# Shaping a nanobody against a YCII-related protein

The target is a YCII-related domain-containing protein from Nostoc sphaeroides.

Target sequence: MSQLFAVVVATVREYYDYKNAHPEHDLNQLAWFREQYEKGTLLCCGPFFPHDGTGLWVIQAENLEAAQAIVNSSPRVRDGMLADSARVVKWEVHIGRDRFESVNR

Starting nanobody, numbered sequentially: QVQLQESGGGLVQAGGSLRLSCAASGSISSFRYMTWYRQAPGKQREWVATMDDDGDIEYASSVEGRFTLSRDNAKNTVYLQMNSLKPEDTAVYYCNLGNWPIDYWGQGTQVTVSS

Every structure and outcome here is a computed prediction, and none is a measurement.

## CDR3 and the target's helices and strands

Problem: The binder's CDR3 residue Asp103 forms a salt bridge with target Lys19 but lies near the negative target Asp26. What does p.Asp103Thr do?

Solution: It is predicted to improve binding, and this mutant becomes the current lead. Thr103 hydrogen-bonds to Lys19, while binder Thr35 and Trp105 gain contacts with target His51 and Lys19, respectively. In this arrangement, a neutral side chain probably relieves repulsion from Asp26.

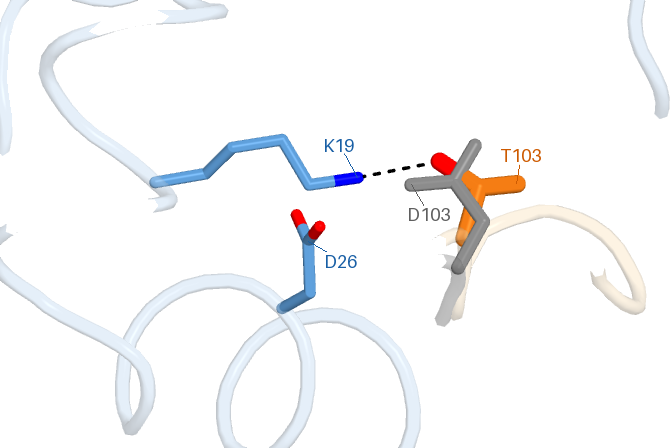
The p.Asp103Thr change, with the old side chain gray, the new one orange, and target Lys19 and Asp26 blue. The close-ups each come from a single predicted structure, whose polar contacts are dashed; only those that persist from model to model count as bonds in the text.

Problem: Binder Tyr33, in CDR1, rests against target Pro47 and His51. In CDR3, Asn99 has no steady partner, Pro101 meets target Leu30 and Phe33, and Ile102 meets target Asp26, Leu27 and Leu30. How does p.Tyr33Phe + p.Asn99Asp + p.Pro101Tyr + p.Ile102Gly fare?

Solution: Predicted binding is far weaker, with no reliable placement of the binder. Losing proline's rigidity and isoleucine's nonpolar bulk may unsettle CDR3, though no single change can be blamed.

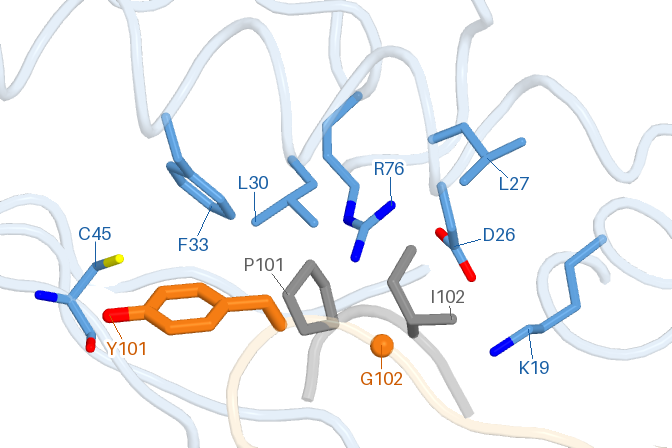
The p.Pro101Tyr + p.Ile102Gly changes, overlaid on the earlier pose near target Leu27, Leu30 and Phe33.

Problem: Binder Asp52, in CDR2, grazes target Phe49, and binder Trp100 covers target Phe33, Cys45, Gly46 and Pro47. Binder Ile102 lies along the target's Leu30 helix, while Thr103 bonds to target Lys19. What follows from p.Asp52Tyr + p.Trp100Tyr + p.Ile102Met + p.Thr103Asp?

Solution: This mutant is predicted to bind more tightly and becomes the current lead. Tyr100 keeps tryptophan's partners and adds packing and a hydrogen bond with target Trp57, on a strand. Tyr52 and Met102 retain their predecessors' contacts. The restored Asp103 now hydrogen-bonds to target Tyr16, keeps a backbone bond with Lys19, and no longer sits close to Asp26. Elsewhere, some contacts with the target's Phe49 and Pro50 are lost, and binder Asn96 replaces Thr35 in bonding to target His51. The Trp57 bond may help, but the changes share the credit.

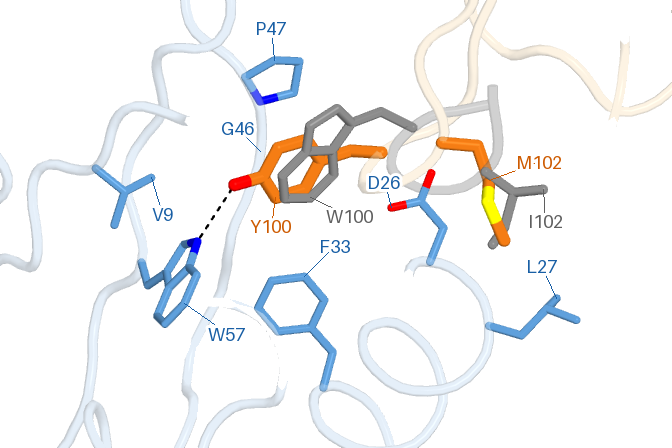
The p.Trp100Tyr + p.Ile102Met changes with target Leu27, Phe33, Pro47 and Trp57.

## Around target His51 and Lys19

Problem: Binder Thr35, in CDR1, now only brushes target His51. What happens with p.Thr35Lys?

Solution: The change is predicted to impair binding severely, leaving no trustworthy pose. A long, charged side chain probably cannot be accommodated beside this target loop.

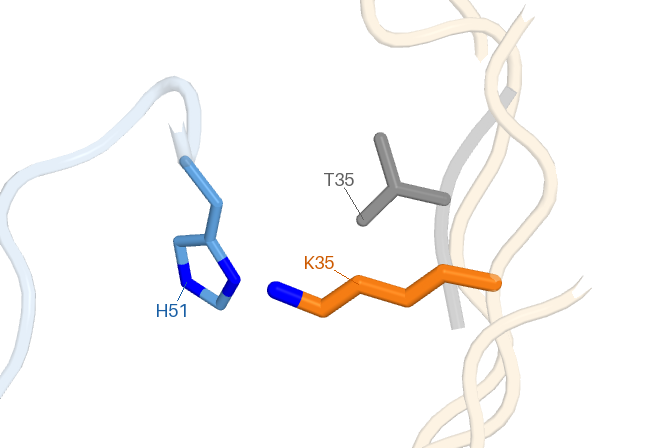
The p.Thr35Lys change beside target His51.

Problem: Binder Tyr104, in CDR3, makes slight contact with target Lys19. Does p.Tyr104Gly matter?

Solution: Predicted binding is much weaker, and the binder's position becomes uncertain. So slight a contact hardly explains this; the ring may support CDR3's shape, which flexible glycine would loosen.

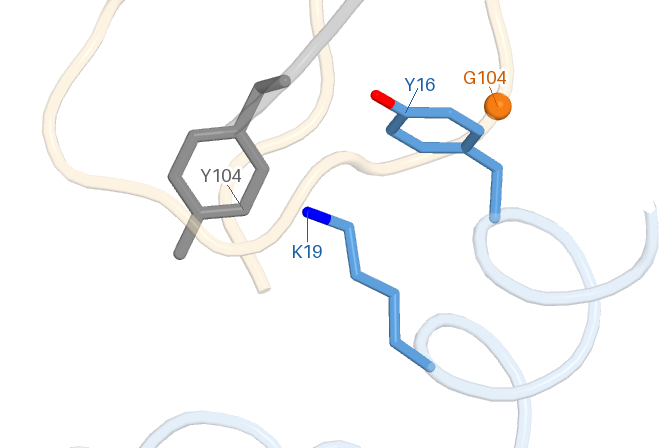
The p.Tyr104Gly change, overlaid on the earlier pose near target Tyr16 and Lys19.

Problem: Binder Arg32, Asp53 and Gly98, one in each CDR, lack steady target contacts, whereas Tyr100 reaches from target Phe33 to Trp57. What comes of p.Arg32Asp + p.Asp53Trp + p.Gly98Asp + p.Tyr100Trp?

Solution: The combination is computed to be highly unfavorable and yields no dependable complex. Earlier designs accommodate Trp100, so the other changes may disturb the loops, but none is tested alone.

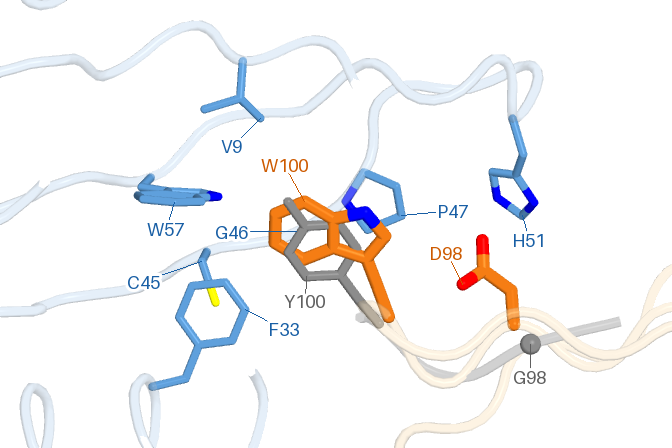
The p.Tyr100Trp + p.Gly98Asp changes with target Phe33, His51 and Trp57.

Problem: Binder Asp103 hydrogen-bonds to target Tyr16 and has a backbone bond with Lys19. What does lengthening it through p.Asp103Glu do?

Solution: Predicted binding is essentially unchanged, so the current lead keeps aspartate. Glutamate preserves those contacts, and binder Tyr37 gains contact with target His51. The site seems to accept either acid.

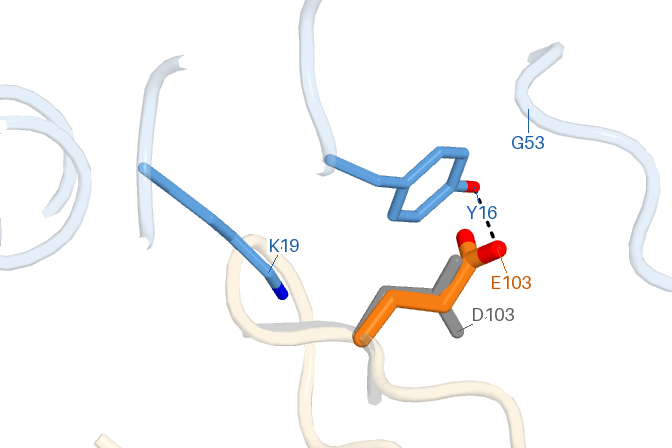
The p.Asp103Glu change with target Tyr16, Lys19 and Gly53.

Problem: Binder Thr35 and Tyr104 skim target His51 and Lys19, respectively, while binder Tyr100 and Asp103 bond to target Trp57 and Tyr16. How about p.Thr35Ile + p.Tyr100Arg + p.Asp103Lys + p.Tyr104Leu?

Solution: This mutant is predicted to bind far more weakly, with no credible pose. Arginine may suit the largely nonpolar patch poorly, and lysine may repel target Lys19, though their effects cannot be separated from the rest.

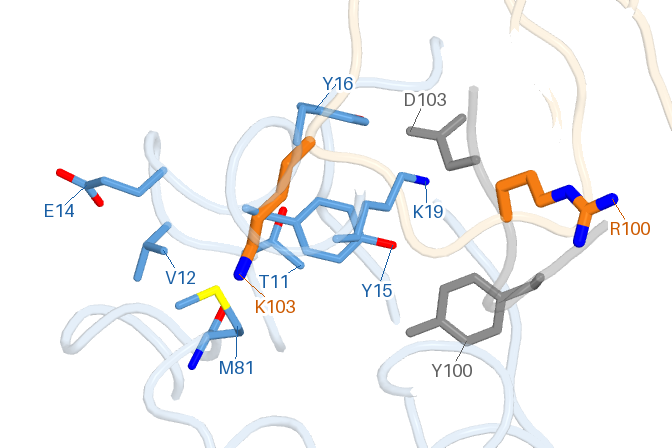
The p.Tyr100Arg + p.Asp103Lys changes, overlaid on the earlier pose near target Tyr15, Tyr16 and Lys19.

Problem: Binder Thr35 still lies at the fringe of target His51. What is the effect of p.Thr35Ser?

Solution: It is predicted to boost binding greatly, and Ser35 joins the current lead. Serine touches His51 just as lightly, so its contacts do not explain the gain. Dropping a methyl group while keeping the hydroxyl may let neighboring residues settle better.

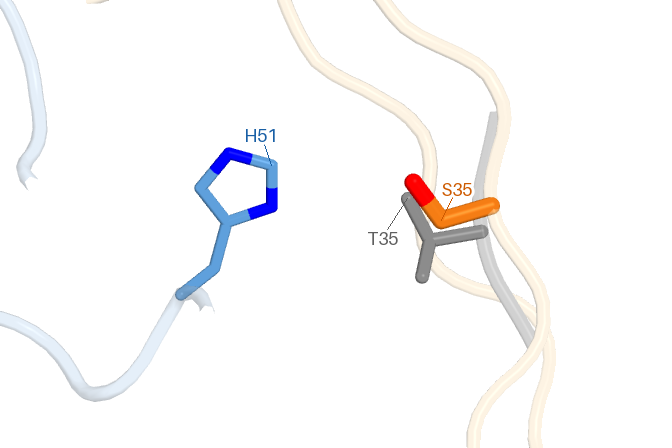
The p.Thr35Ser change beside target His51.

Problem: Binder Tyr33 leans on target His51, Tyr100 bonds to target Trp57, Asp103 bonds to target Tyr16, and Tyr104 now rests against target Lys19. What results from p.Tyr33Arg + p.Tyr100Val + p.Asp103Asn + p.Tyr104Trp?

Solution: Together they are predicted to diminish binding sharply, and no clear binding mode emerges. Losing the rings at binder positions 33 and 100 is a plausible cause, though not an isolated one.

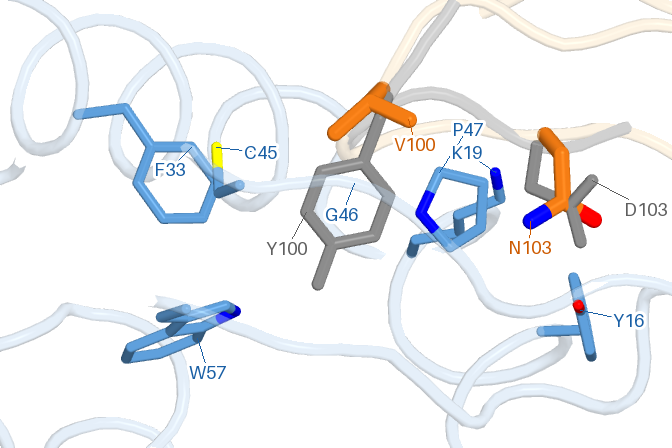
The p.Tyr100Val + p.Asp103Asn changes, overlaid on the earlier pose near target Tyr16, Phe33 and Trp57.

Problem: Binder Asn96, at the base of CDR3, hydrogen-bonds to target His51. How does the longer amide of p.Asn96Gln compare?

Solution: Predicted binding is weaker. Gln96 keeps the bond and also presses against His51, but binder Trp105 loses its packing there, as does Tyr104 at target Lys19. The extra length probably displaces useful neighbors.

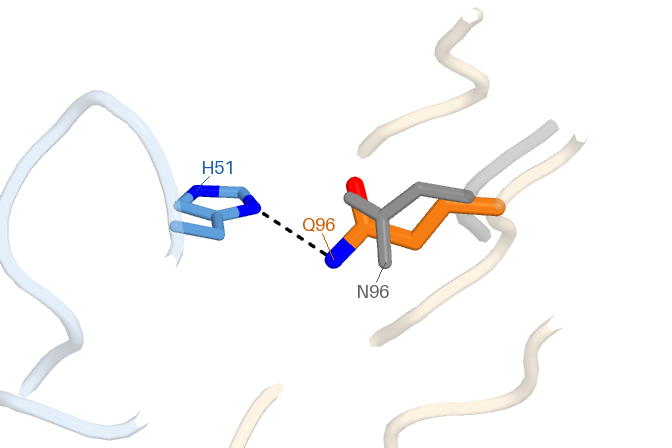
The p.Asn96Gln change beside target His51.

Problem: Binder Asp103 bonds to Tyr16 and Lys19 on a target helix. What does p.Asp103His bring?

Solution: The change is computed to be strongly unfavorable. Histidine keeps those bonds and lies against target Tyr15 and Tyr16. However, binder Asn96 and Trp105 lose contacts with target His51, and Pro101 loses its backbone bond to target Tyr15. Fitting the ring in may pull CDR3 out of register.

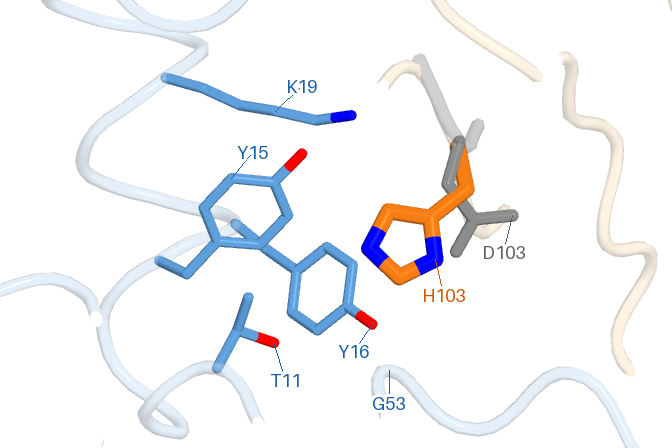
The p.Asp103His change with target Tyr15, Tyr16 and Lys19.

Problem: What if binder Asp103, the partner of target Tyr16 and Lys19, instead becomes nonpolar through p.Asp103Val?

Solution: The mutant is predicted to bind much more weakly. Valine touches Tyr16 without hydrogen-bonding to it, though the backbone bond with Lys19 remains. Binder Pro101 loses backbone bonds to target Tyr15 and Arg76, and Tyr104 loses its packing against Lys19. A polar group here may help position the whole loop.

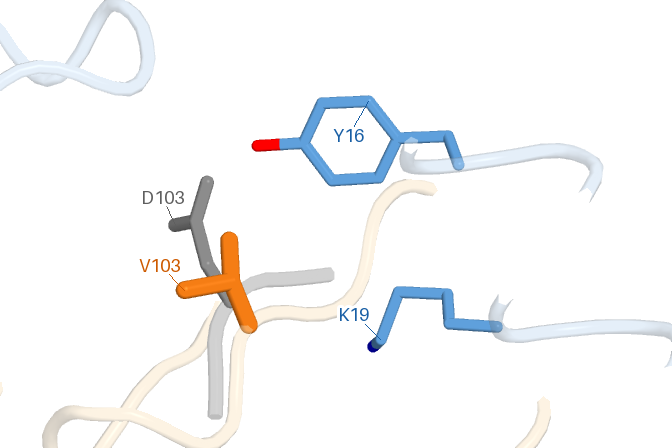
The p.Asp103Val change with target Tyr16 and Lys19.

## The packing surfaces of CDR1 and CDR3

Problem: Binder Tyr33 sets its ring against target His51. What does p.Tyr33Met do?

Solution: It is predicted to impair binding greatly. Methionine still contacts His51, but binder Trp105 no longer does, and Pro101 loses its bond to target Tyr15. A flexible chain may brace this region less well than a flat ring.

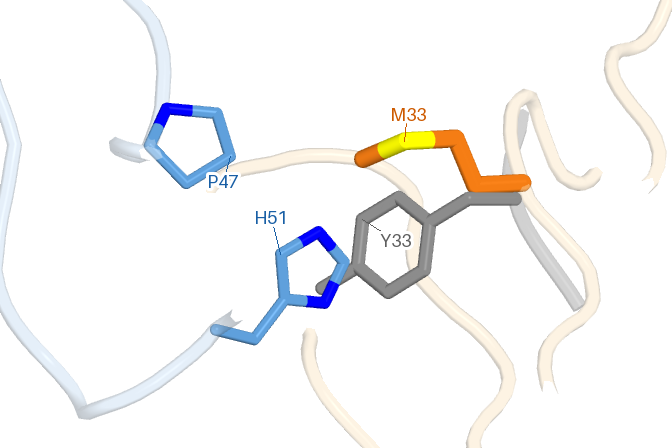
The p.Tyr33Met change with target Pro47 and His51.

Problem: Binder Pro101 nestles against target Gln29, Leu30 and Phe33, with backbone bonds to target Tyr15 and Arg76. How does p.Pro101Leu fare?

Solution: Predicted binding is far weaker, and the binder shifts. Leucine only grazes target Leu30 and Arg34, and binder Tyr100 leaves target Phe33 and Cys45. Binder Asp103 regains the salt bridge with target Lys19 but again approaches Asp26. Proline's compact ring probably fixes the turn that seats CDR3.

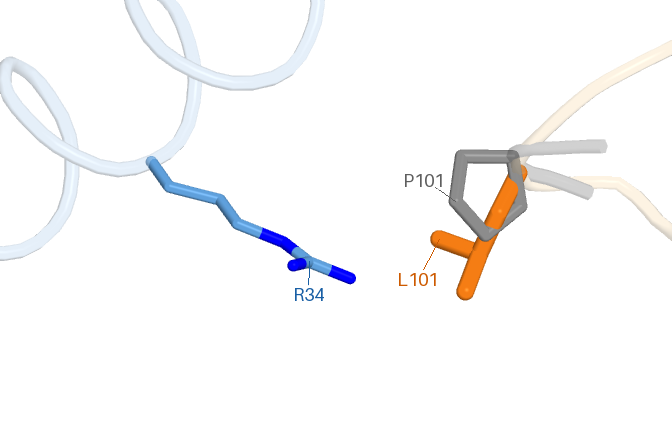
The p.Pro101Leu change near target Arg34, with the old binder overlaid on the new pose.

Problem: Binder Pro101 has both nonpolar target neighbors, such as Leu30, and polar ones, such as Gln29. What about p.Pro101Gln?

Solution: The change is predicted to diminish binding drastically, and the complex cannot be modelled with confidence. With leucine also disfavored, proline's shape seems more important than polarity.

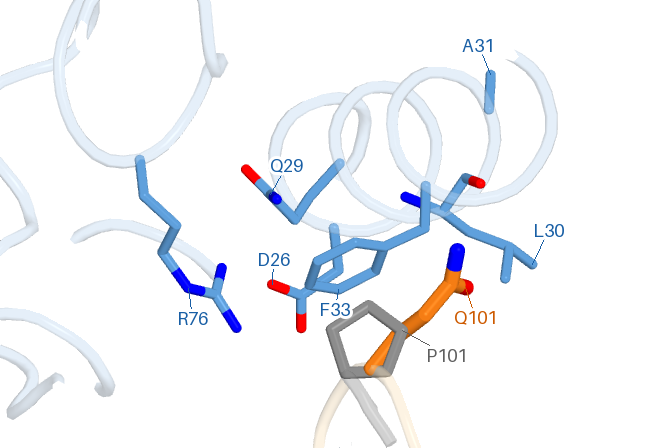
The p.Pro101Gln change, overlaid on the earlier pose near target Gln29, Leu30, Phe33 and Arg76.

Problem: Binder Tyr33 lies against target His51. What follows when p.Tyr33Gly removes its side chain?

Solution: This is computed to be very unfavorable. Gly33 has no steady partner, and binder Tyr104 and Trp105 lose their packing against target Lys19 and His51, respectively. As with methionine, the losses suggest that tyrosine supports contacts beyond its own.

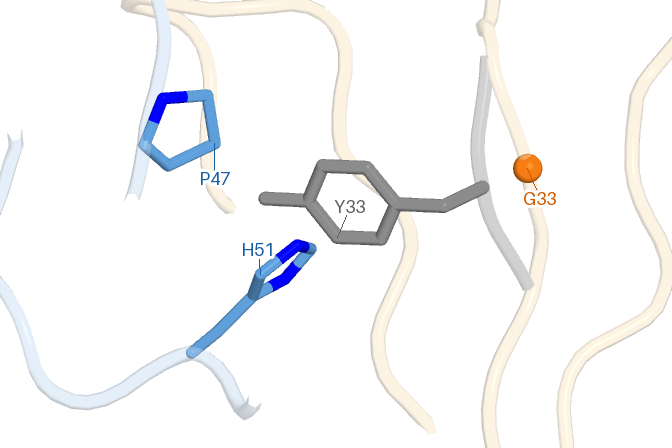
The p.Tyr33Gly change with target Pro47 and His51.

## The whole interface

The best design carries p.Thr35Ser + p.Asp52Tyr + p.Trp100Tyr + p.Ile102Met. It is predicted to bind far more tightly than the starting nanobody, through a confidently modelled interface.

Final sequence: QVQLQESGGGLVQAGGSLRLSCAASGSISSFRYMSWYRQAPGKQREWVATMYDDGDIEYASSVEGRFTLSRDNAKNTVYLQMNSLKPEDTAVYYCNLGNYPMDYWGQGTQVTVSS

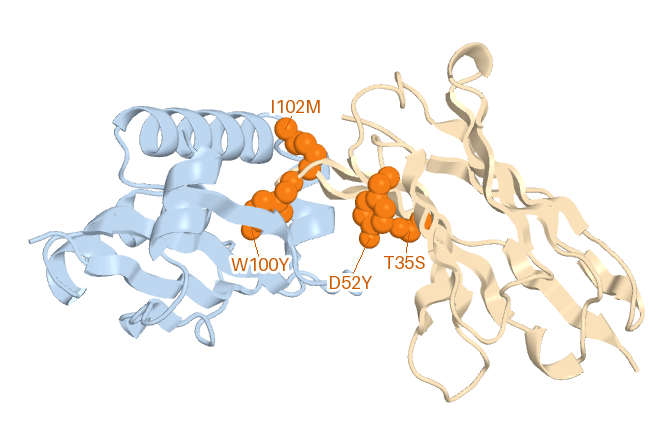
The final complex, with the target pale blue, the binder pale orange, and side chains that differ from the start as orange spheres.

The predictions favor a CDR3 that fits closely against the target's helices and strands. Binder Tyr100 offers a ring to target Phe33 and Pro47 and a hydrogen bond to Trp57, Pro101 supplies a rigid turn, and nonpolar Met102 lies along target Leu27 and Leu30. The benefits of Tyr100 and Met102 are not separated from those of their companion changes. In this setting, binder position 103 favors aspartate or glutamate bonded to target Tyr16, followed by Tyr104 against target Lys19.

Around the target's Phe49 to His51 loop, the predictions favor a binder with an aromatic ring at 33, a small serine at 35 and a short amide at 96, supported by framework Tyr37, Trp47 and Trp105. They argue against lysine at 35, glycine at 33 or 104, histidine or valine at 103, and replacing Pro101. Even a change that adds contacts of its own can weaken predicted binding when its neighbors lose theirs.